Designing a minibinder against a LytTR family regulator

A valine near the end of a target helix lies against both the first and third helices of the starting binder. The target is a LytTR family two component transcriptional regulator from Bacteroidota, and the design is a minibinder of 72 residues.

Target sequence: MIKAITVDDERHCLETLALLLKEYCPDVHLVEECRSGALAWEAISKYQPDLVFLDIEMPSMNGFQLLEQFEDIPFAVIFTTSYDQYAIKAIRFSALDYLLKPIDPNELILAINKYREHRRAPITEQIKLLLQQVNGKGQQFNKVAVPTAEGFELVPADELIRCEANDNYTLLFLHNNRKIVACRTLKEMEEQLGNFPNFIRVHHSYIVNLNEVIRYVRGEGGYLAMSDGSTVNVSRSRKESLLKWF

Starting binder sequence: SNAYYYSQLLFMAKNIYKQMLDMFSPKDKRRFHSLYNKAVAAAKQDDMKRFQKYMLKIVALLKRVLEDWANQ

Folding the sequences together gives this model.
């Protein structure tokens, strides 16, 4: 039996969620429905819940402000909201899930299943799963299959510093002064590297690995200093998108 | 978006730590919180490399605490 509290300043949202939990997640026991952050603070202290469904958009004390009052959050959090714009802010609270209103029963079931699965395995298996997900979801740091004249070369993504257009092919610059000639245009390389969030095209001729940028130097042309000692120009049209990452 | 990935892994780490609280010394609790806060900071900056670095250190800490407990 999972002990839960729901928090939402809108009564109809609390009622709807209670009905969904009763119908689709009967092992979740609601001990309190709270209409404010202040009431939620009191209920959490009193009932010591395993799980809190928390509306972000509440007057006076929003969902994030409530969580900031805990030094160590001792419960799982599922955020609810009408808008997806809070996902980045939510990451600092390590939420179990993030549900858009109106809540889809299937998404609610999946969120609760994540809670059940992580709690039921032996601790040794949970640690192994955590390690696997750190390594497996880090495919952005795994190898990239790069077509070359001889076939394909597997390049560790974390060793790739930058790409430079050279006519119909692309030069890849790696750690230890290694170079690879890819039989792909820079555009095709951009598409292939799009699965890795740290690669960004900064110029019609250049893609960079942001993890390998030492600094951005402002000025008339603006340029990036790279870990291999090279400099990479940033086109004017791409400066704004690049600066979002800093 | 990487926000879901960061949230999921941070939740898993905290959940394992919560289950292991009785195995943790006060020193190791401080170490866990230090590493956890650094991982959160890296996640807020969307710094995958740093996030994964600190997450691996958390995994190592959890393993060591569990092994020490099992060998007592």
């Amino acid at each position: 039996m999972i002990k839960a509290i729901t928090v939402d300043d809108e009564r109809h949202c609390l009622e709807t969620l209670a009905l969904l939990l009763k119908e689709y997640c009967p092992d979740v026991h609601l001990v309190e429905e709270c209409r404010s952050g202040a009431l939620a603070w009191e209920a959490i202290s009193k009932y010591q819940p395993d799980l809190v469904f928390l509306d972000i958009e509440m007057p006076s004390m929003n969902g994030f402000q409530l969580l900031e009052q805990f030094e160590d959050i001792p419960f799982a959090v599922i955020f609810t909201t009408s808008y997806d714009q809070y996902a980045i802010k939510a990451i600092r609270f390590s939420a179990l899930d993030y549900l858009l209103k109106p809540i889809d029963p299937n998404e609610l079931i999946l969120a609760i299943n994540k809670y059940r699965e992580h709690r039921r395995a032996p601790i040794t298996e949970q640690i192994k799963l955590l390690l696997q997900q750190v390594n497996g979801k880090g495919q952005q740091f795994n190898k990239v299959a790069v077509p070359t004249a001889e076939g394909f070369e597997l390049v560790p993504a974390d060793e790739l510093i930058r790409c430079e257009a050279n006519d119909n092919y692309t030069l890849l610059f790696l750690h230890n002064n290694r170079k690879i000639v890819a039989c792909r245009t820079l555009k095709e390389m951009e598409e292939q590297l799009g699965n890795f969030p740290n690669f960004i095209r900064v110029h019609h001729s250049y893609i960079v690995n942001l993890n390998e940028v030492i600094r951005y130097v402002r000025g008339e042309g603006g340029y990036l200093a790279m870990s291999d000692g090279s400099t990479v120009n940033v086109s004017r049209s791409r400066k704004e998108s690049l600066l979002k990452w800093f | 978006s990487n926000a879901y990935y960061y949230s999921q892994l941070l939740f898993m780490a905290k959940n394992i730590y919560k289950q292991m609280l009785d195995m943790f010394s006060p020193k190791d609790k401080r170490r866990f919180h230090s590493l956890y806060n650094k991982a959160v900071a890296a996640a807020k900056q969307d710094d995958m490399k740093r996030f994964q670095k600190y997450m691996l250190k958390i995994v190592a800490l959890l393993k060591r605490v569990l092994e020490d407990w099992a060998n007592q």

That valine is the target's Val134. All structures here, and all verdicts on whether binding rises, falls or holds, are computed rather than measured. Each trial makes replacements in the running best, initially the starting binder, and only those predicted to improve it are carried forward.

Trial 1. In the binder, Leu10 grazes target Ile91 and Ser94, while Leu56 rests against target Val134. Is this binder improved by L10D+L56F?

Result: It appears not; predicted binding worsens. The variant cannot be placed reliably on the target, so contacts cannot explain the loss or assign it to either replacement.

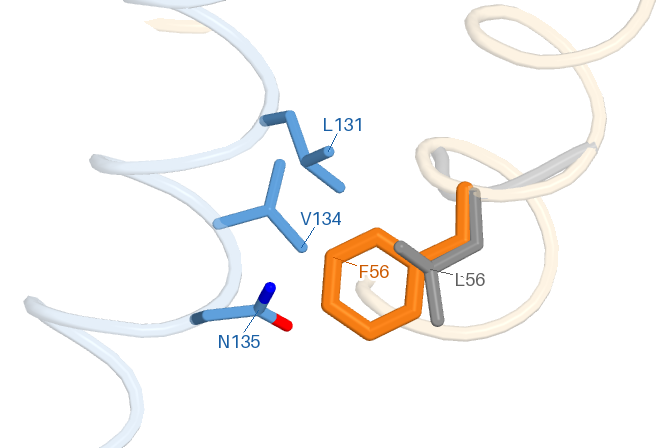
L56F overlaid on the earlier pose, with the old side chain gray, the new one orange, and target Leu131, Val134 and Asn135 blue. In every panel, a dashed line is a polar contact in that particular model; the text counts only contacts that most of the models share.

Trial 2. Gln52, in the binder's third helix, touches target Val134 and hydrogen-bonds to its backbone. How does the Q52W variant compare with the running best in affinity?

Result: It is predicted to match it closely. Tryptophan loses the hydrogen bond but touches target Val134, Pro197 and Asn198, which may be an even trade.

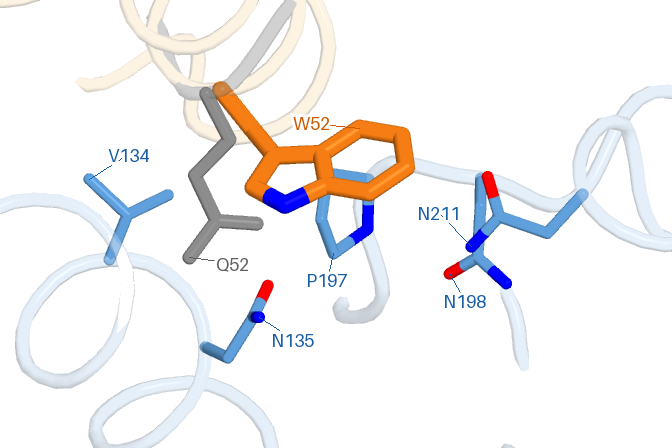
Q52W near target Val134, Pro197 and Asn198, with the old binder overlaid on the new pose.

Trial 3. Binder Ala3 touches target Ala87, while binder Ala60 has no lasting partner. Suppose A3S+A60K were introduced: what would happen to binding?

Result: Probably little change at all. Ser3 meets target Ile91 instead, Lys60 stays unengaged, and binder Val40 leaves target Arg92. These peripheral changes seem to matter little.

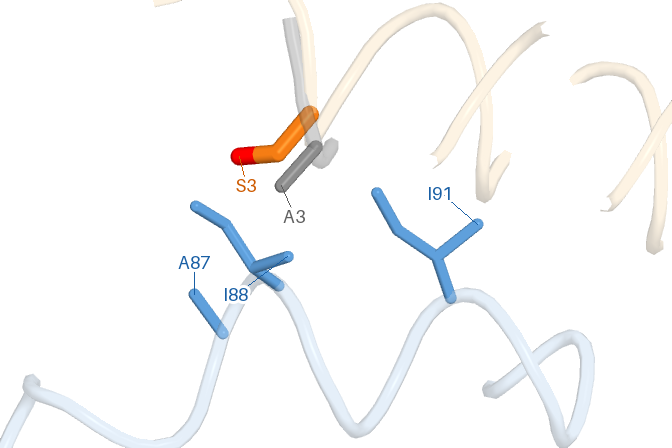
A3S beside target Ala87, Ile88 and Ile91.

Trial 4. Binder Ser7 skims target Ile91, Ser94 and Ala95, and binder Leu62 lies against target Ile127. Is binding stronger or weaker with S7I+L62F?

Result: Neither; it is predicted to be about equal. Ile7 settles against target Ile91 and Ala95, and Phe62 spans target Ile127 and Leu130. Losses elsewhere, including the hydrogen bond from binder Tyr4 to target Lys114, may offset the added nonpolar contact.

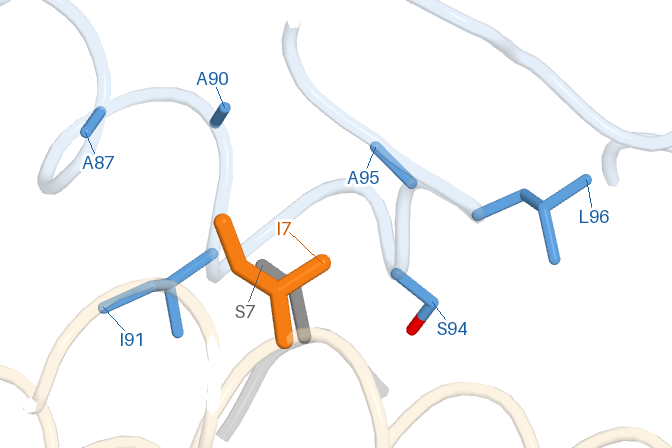
S7I among target Ile91, Ser94 and Ala95.

Trial 5. Binder Tyr4 hydrogen-bonds to target Lys114, and Lys44, in the binder's second helix, sits near the similarly charged target Arg92. Is the binder improved by Y4A+K44D?

Result: It appears not; predicted binding holds level. Ala4 loses touch with the target, and Asp44 only brushes target Ile88. Relief of charge repulsion may balance the lost bond, or neither may matter much.

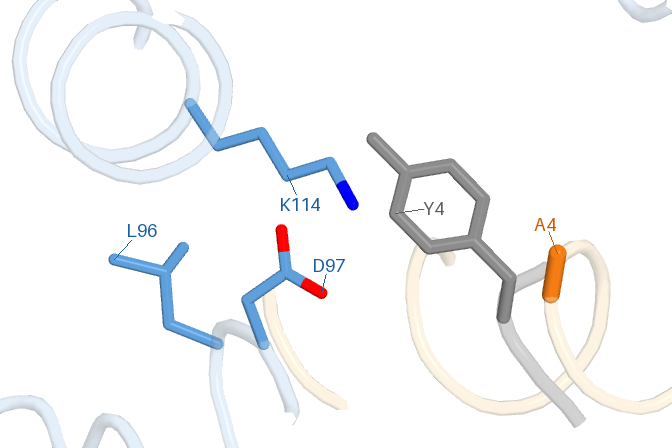
Y4A near target Leu96, Asp97 and Lys114.

Trial 6. Phe11, in the binder's first helix, contacts target Ala76, Leu96 and His118. How does the F11M variant compare with the running best?

Result: Their computed affinities are close. Methionine touches target Ala95 and Leu96, suggesting that a flexible nonpolar chain can stand in for the ring in this pose. The starting design remains the running best.

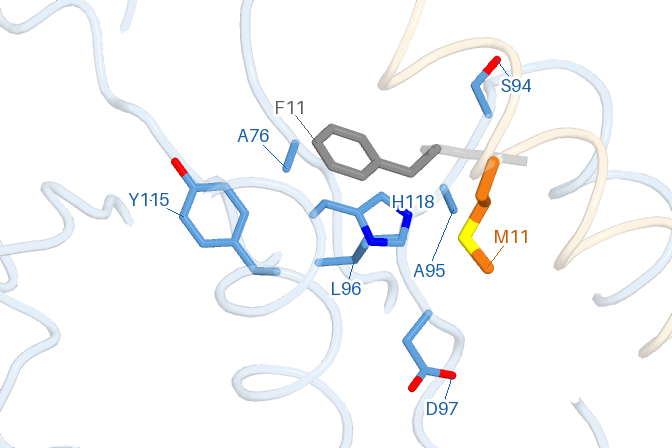
F11M with target Ala76, Ala95, Leu96 and His118.

Trial 7. Binder Tyr5 touches target Lys137 and hydrogen-bonds to the backbone of Val134, while binder Asn15 bonds to the backbone of target His118. What would happen to binding if Y5R+N15E were introduced?

Result: It would likely improve, and this variant becomes the running best. Arg5 bonds to the backbone of target Gln133, and Glu15 comes just within reach of target Arg119. Attraction between those last two might help, but several contacts disappear, and neither replacement can be credited alone.

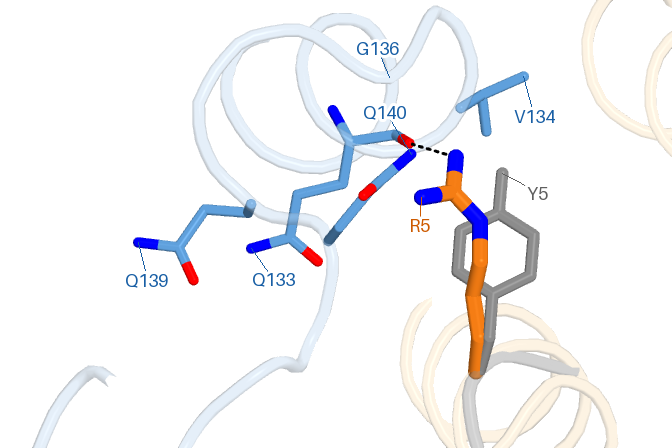
Y5R near target Gln133 and Val134, with the old binder overlaid on the new pose.

Trial 8. Binder Tyr4 now leans on target Phe141, and binder Lys63 on target Ile127. Which word fits binding with Y4N+K63E, stronger or weaker?

Result: Stronger, by a large predicted margin, and both replacements are carried forward. The binder repositions, with Asn4 against target Asn195 and Phe196 and Glu63 still on target Ile127. Binder Gln8 now touches target Phe141 and hydrogen-bonds to Gln192 and the backbone of Ala145. This new seating plausibly explains the gain, though either replacement could be behind it.

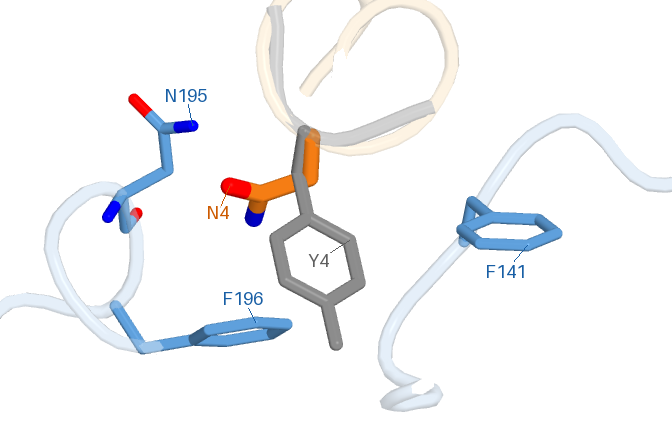
Y4N with target Phe141, Asn195 and Phe196, the old binder overlaid on the new pose.

Trial 9. Binder Asp22 forms a salt bridge with target Arg119, and binder Leu62 touches target Ile127. Is the binder improved by D22I+L62Y?

Result: It appears not; modelled binding worsens. Ile22 finds no partner and binder Gln19 loses its backbone hydrogen bond to target Arg119, while Tyr62 stays on target Ile127. Releasing the arginine is a plausible cause, although the tyrosine may contribute.

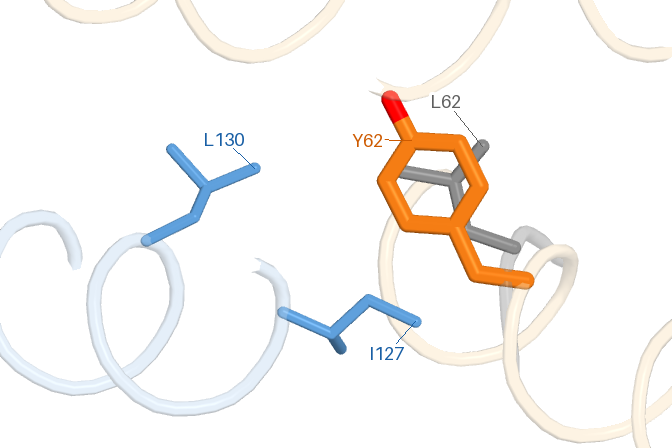
L62Y beside target Ile127 and Leu130.

Trial 10. In the binder's third helix, Leu56 touches target Val134, and Trp69 lies across target Tyr115, Arg116 and Arg119. How does L56R+W69D compare with the running best?

Result: Its predicted affinity falls far short. Arg56 hydrogen-bonds to target Asn135, and Asp69 forms a salt bridge with target Arg120. These polar links must compete with water and probably cannot repay the loss of the broad tryptophan surface and the leucine.

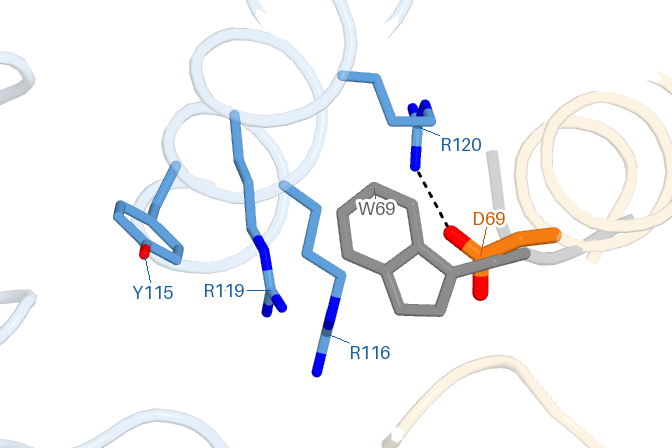
W69D with target Tyr115, Arg116, Arg119 and Arg120.

Trial 11. Binder Leu56 rests on target Val134, and binder Ala70 on target Arg120. Suppose L56S+A70W were introduced: how would binding respond?

Result: Probably with little change. Trp70 covers target Arg116 and Arg120 and makes a backbone hydrogen bond to the former, while Ser56 only grazes target Val134 and Asn135. A gain and a loss may cancel, or both positions may be tolerant.

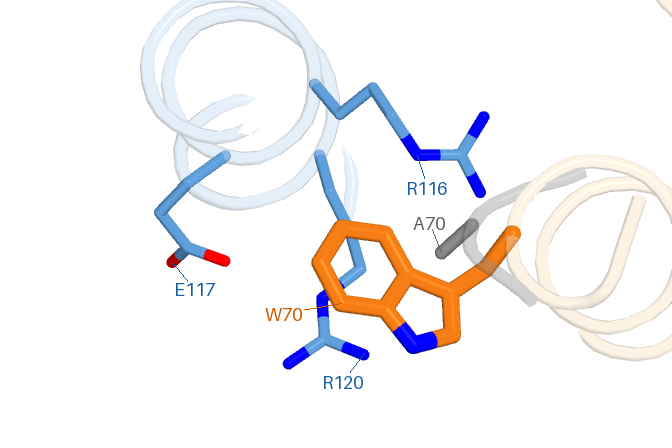
A70W beside target Arg116, Glu117 and Arg120.

Trial 12. Binder Asn4 contacts target Asn195 and Phe196, while binder Gln8 touches target Phe141 and hydrogen-bonds to Ala145 and Gln192. Does N4P+Q8S make binding stronger or weaker?

Result: Much weaker, in the prediction. Pro4 merely brushes target Asp97 and Tyr98, and Ser8 target Ala95, Leu96 and Lys114. Serine is probably too short for glutamine's hydrogen bonds, and proline has no hydrogen to donate, so either could be responsible.

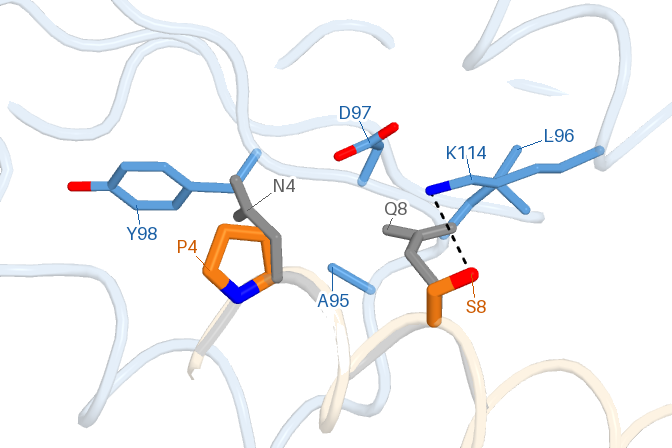
N4P+Q8S near target Leu96, Asp97, Tyr98 and Lys114, with the old binder overlaid on the new pose.

Trial 13. Binder Arg5 touches target Phe141 and bonds to the backbone of Gln133 and Val134. Binder Leu9 nestles among target Leu130, Gln133 and Val134. Is the binder improved by R5D+L9K?

Result: It appears not; predicted binding worsens greatly. Asp5 disengages, and Lys9 bonds to the backbone of target Gln133 but leaves Leu130. The binder moves, losing contacts with target Phe141, Asn195 and Phe196. This largely nonpolar patch seems to suit these two side chains poorly.

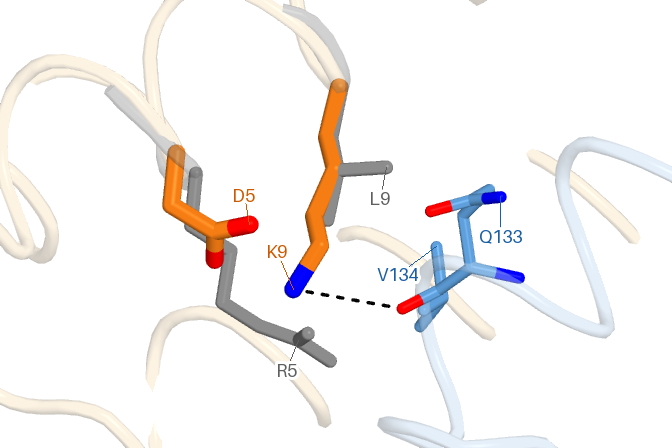
R5D+L9K near target Gln133 and Val134, with the old binder overlaid on the new pose.

Trial 14. Binder Leu9 and Leu62 face the same target helix, the former at Leu130, Gln133 and Val134 and the latter at Ile127. How does L9F+L62E compare with the running best?

Result: It is predicted to fall far below it. No dependable bound arrangement emerges, so any explanation is tentative. The ring may crowd position 9, or glutamate may be costly beside the target's nonpolar isoleucine.

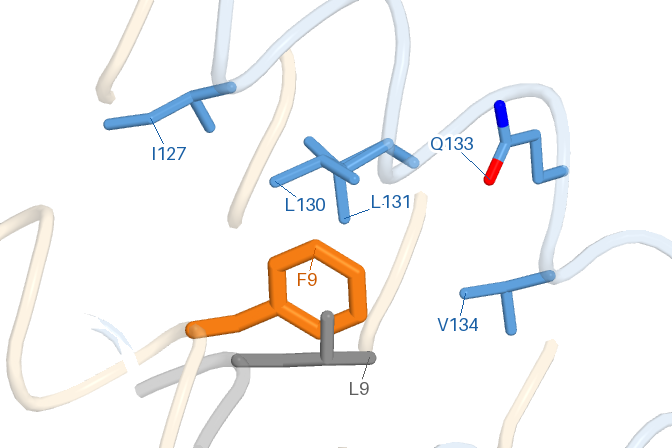
L9F with target Leu130, Gln133 and Val134.

Trial 15. Binder Asn4 sits against target Asn195 and Phe196, and binder Leu66 against target Arg120, Ile123 and Thr124. What would N4W+L66E do to binding?

Result: It would probably weaken it severely. The binder changes position, with Trp4 among target Phe79, Ala87, Ala90 and Tyr98 and bonded to Asp84, while Glu66 keeps only faint contact. Binder Arg5, Ser7 and Gln8 all lose hydrogen bonds, suggesting that the new tryptophan contacts come at the expense of a better overall fit.

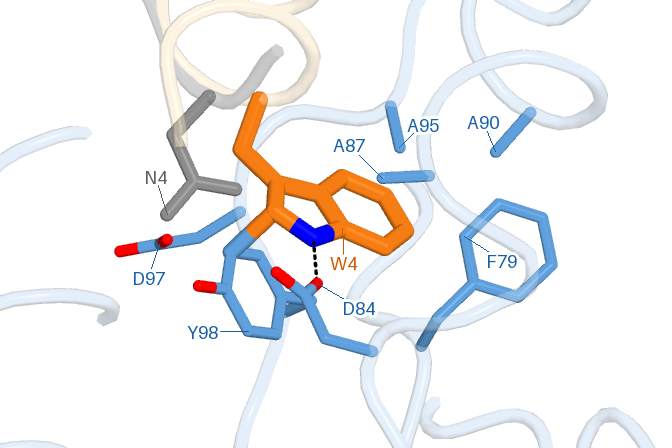
N4W among target Phe79, Asp84, Ala87 and Tyr98, with the old binder overlaid on the new pose.

Trial 16. Binder Leu9 touches target Leu130, Gln133 and Val134, and binder Phe11 now lies among target Ala145, Pro147, Phe152, Arg184 and Gln192. Is binding stronger or weaker with L9M+F11E?

Result: Far weaker, as modelled. Met9 keeps leucine's partners, but Glu11 holds none of the ring's, and binder Arg5 loses its bonds to the target backbone. This points toward the loss of the ring, though the trial does not isolate it.

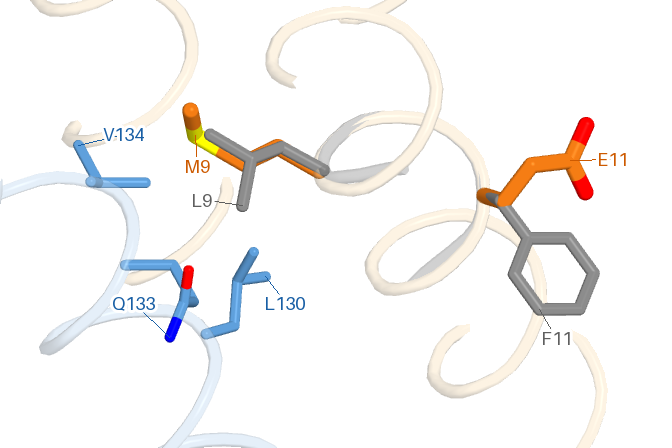
L9M+F11E with target Leu130, Gln133 and Val134, the old binder overlaid on the new pose.

Trial 17. In the running best, still the design from trial 8, Arg5 touches target Phe141 and bonds to the backbone of Gln133 and Val134. Is this binder improved by R5W?

Result: It appears so; predicted binding rises, and the replacement is kept. Trp5 retains the bond to target Gln133 and lies against Val134, Lys137, Gly138 and Phe141, while binder Met55 gains target Leu130. The indole probably suits this loop because it combines a hydrogen-bond donor with a wide nonpolar face.

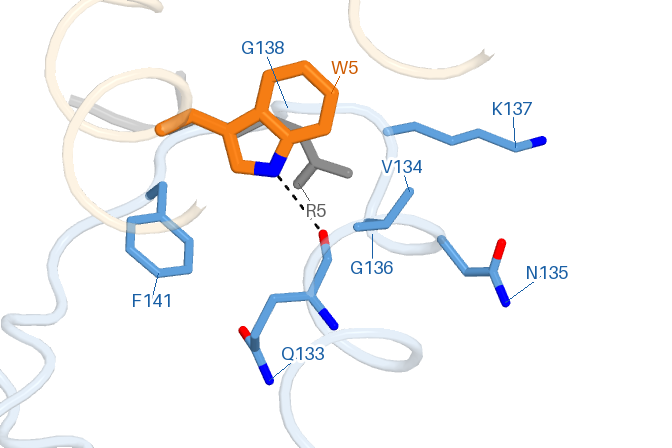
R5W with target Gln133, Val134, Lys137, Gly138 and Phe141.

Trial 18. Binder Ala13 just reaches target Leu130, and binder Leu56 rests on target Val134. How does A13M+L56V compare with the running best?

Result: It matches it closely in the prediction and is not kept. Met13 makes fuller contact with target Leu130, while Val56 only skims target Leu131, Val134 and Asn135, so the two changes may balance.

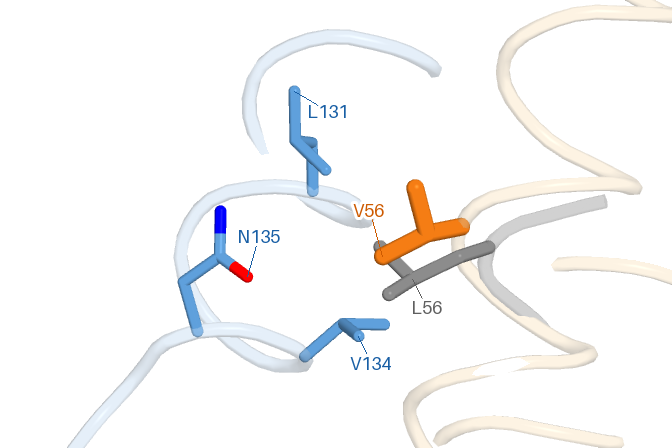
L56V beside target Leu131, Val134 and Asn135.

The overall best is the design from trial 17, which carries Y4N+Y5W+N15E+K63E relative to the start. It is predicted to bind far better than the starting binder, and its interface is modelled with confidence.

Final binder sequence: SNANWYSQLLFMAKEIYKQMLDMFSPKDKRRFHSLYNKAVAAAKQDDMKRFQKYMLKIVALLERVLEDWANQ

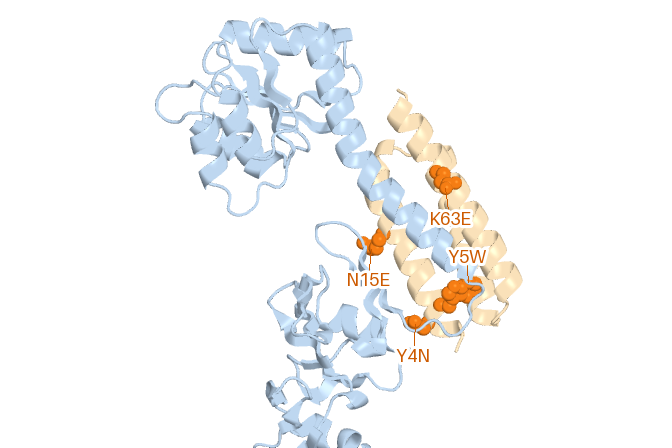
The whole final complex, with the target pale blue, the binder pale orange and the side chains that differ from the start as orange spheres.

The predictions favor a binder whose first helix reaches the target's loop and strands around Phe141, Ala145 and Phe152. At binder position 5, tryptophan is preferred to arginine, the only gain traced to a single replacement. The favored pose has asparagine at binder position 4, bonding to the backbone of target Phe141 and Lys143, and glutamine at position 8, long enough to bond to target Ala145 and Gln192. It also places binder Leu9 against target Leu130 and Val134, and binder Phe11 against target Pro147 and Phe152.

Along the target helix bearing Ile123, Ile127 and Leu130, the predictions favor mostly nonpolar partners, including binder Leu62 and Leu66. Nearby, binder Trp69 and the acidic Asp22 engage target Arg119. The glutamates at binder positions 15 and 63 belong to improving pairs, but their own contributions are unknown. Binder positions 52, 56, 60 and 70 each accept some change with little predicted effect.

The changes to avoid, all inferred from paired replacements, are charges at binder positions 9, 10, 11, 62, 66 and 69, aspartate at 5, proline or tryptophan at 4, a shortened side chain at 8, and loss of the salt bridge at 22. New contacts alone often leave predicted binding unchanged, and the favored designs keep the first helix's hydrogen bonds and the nonpolar face intact together.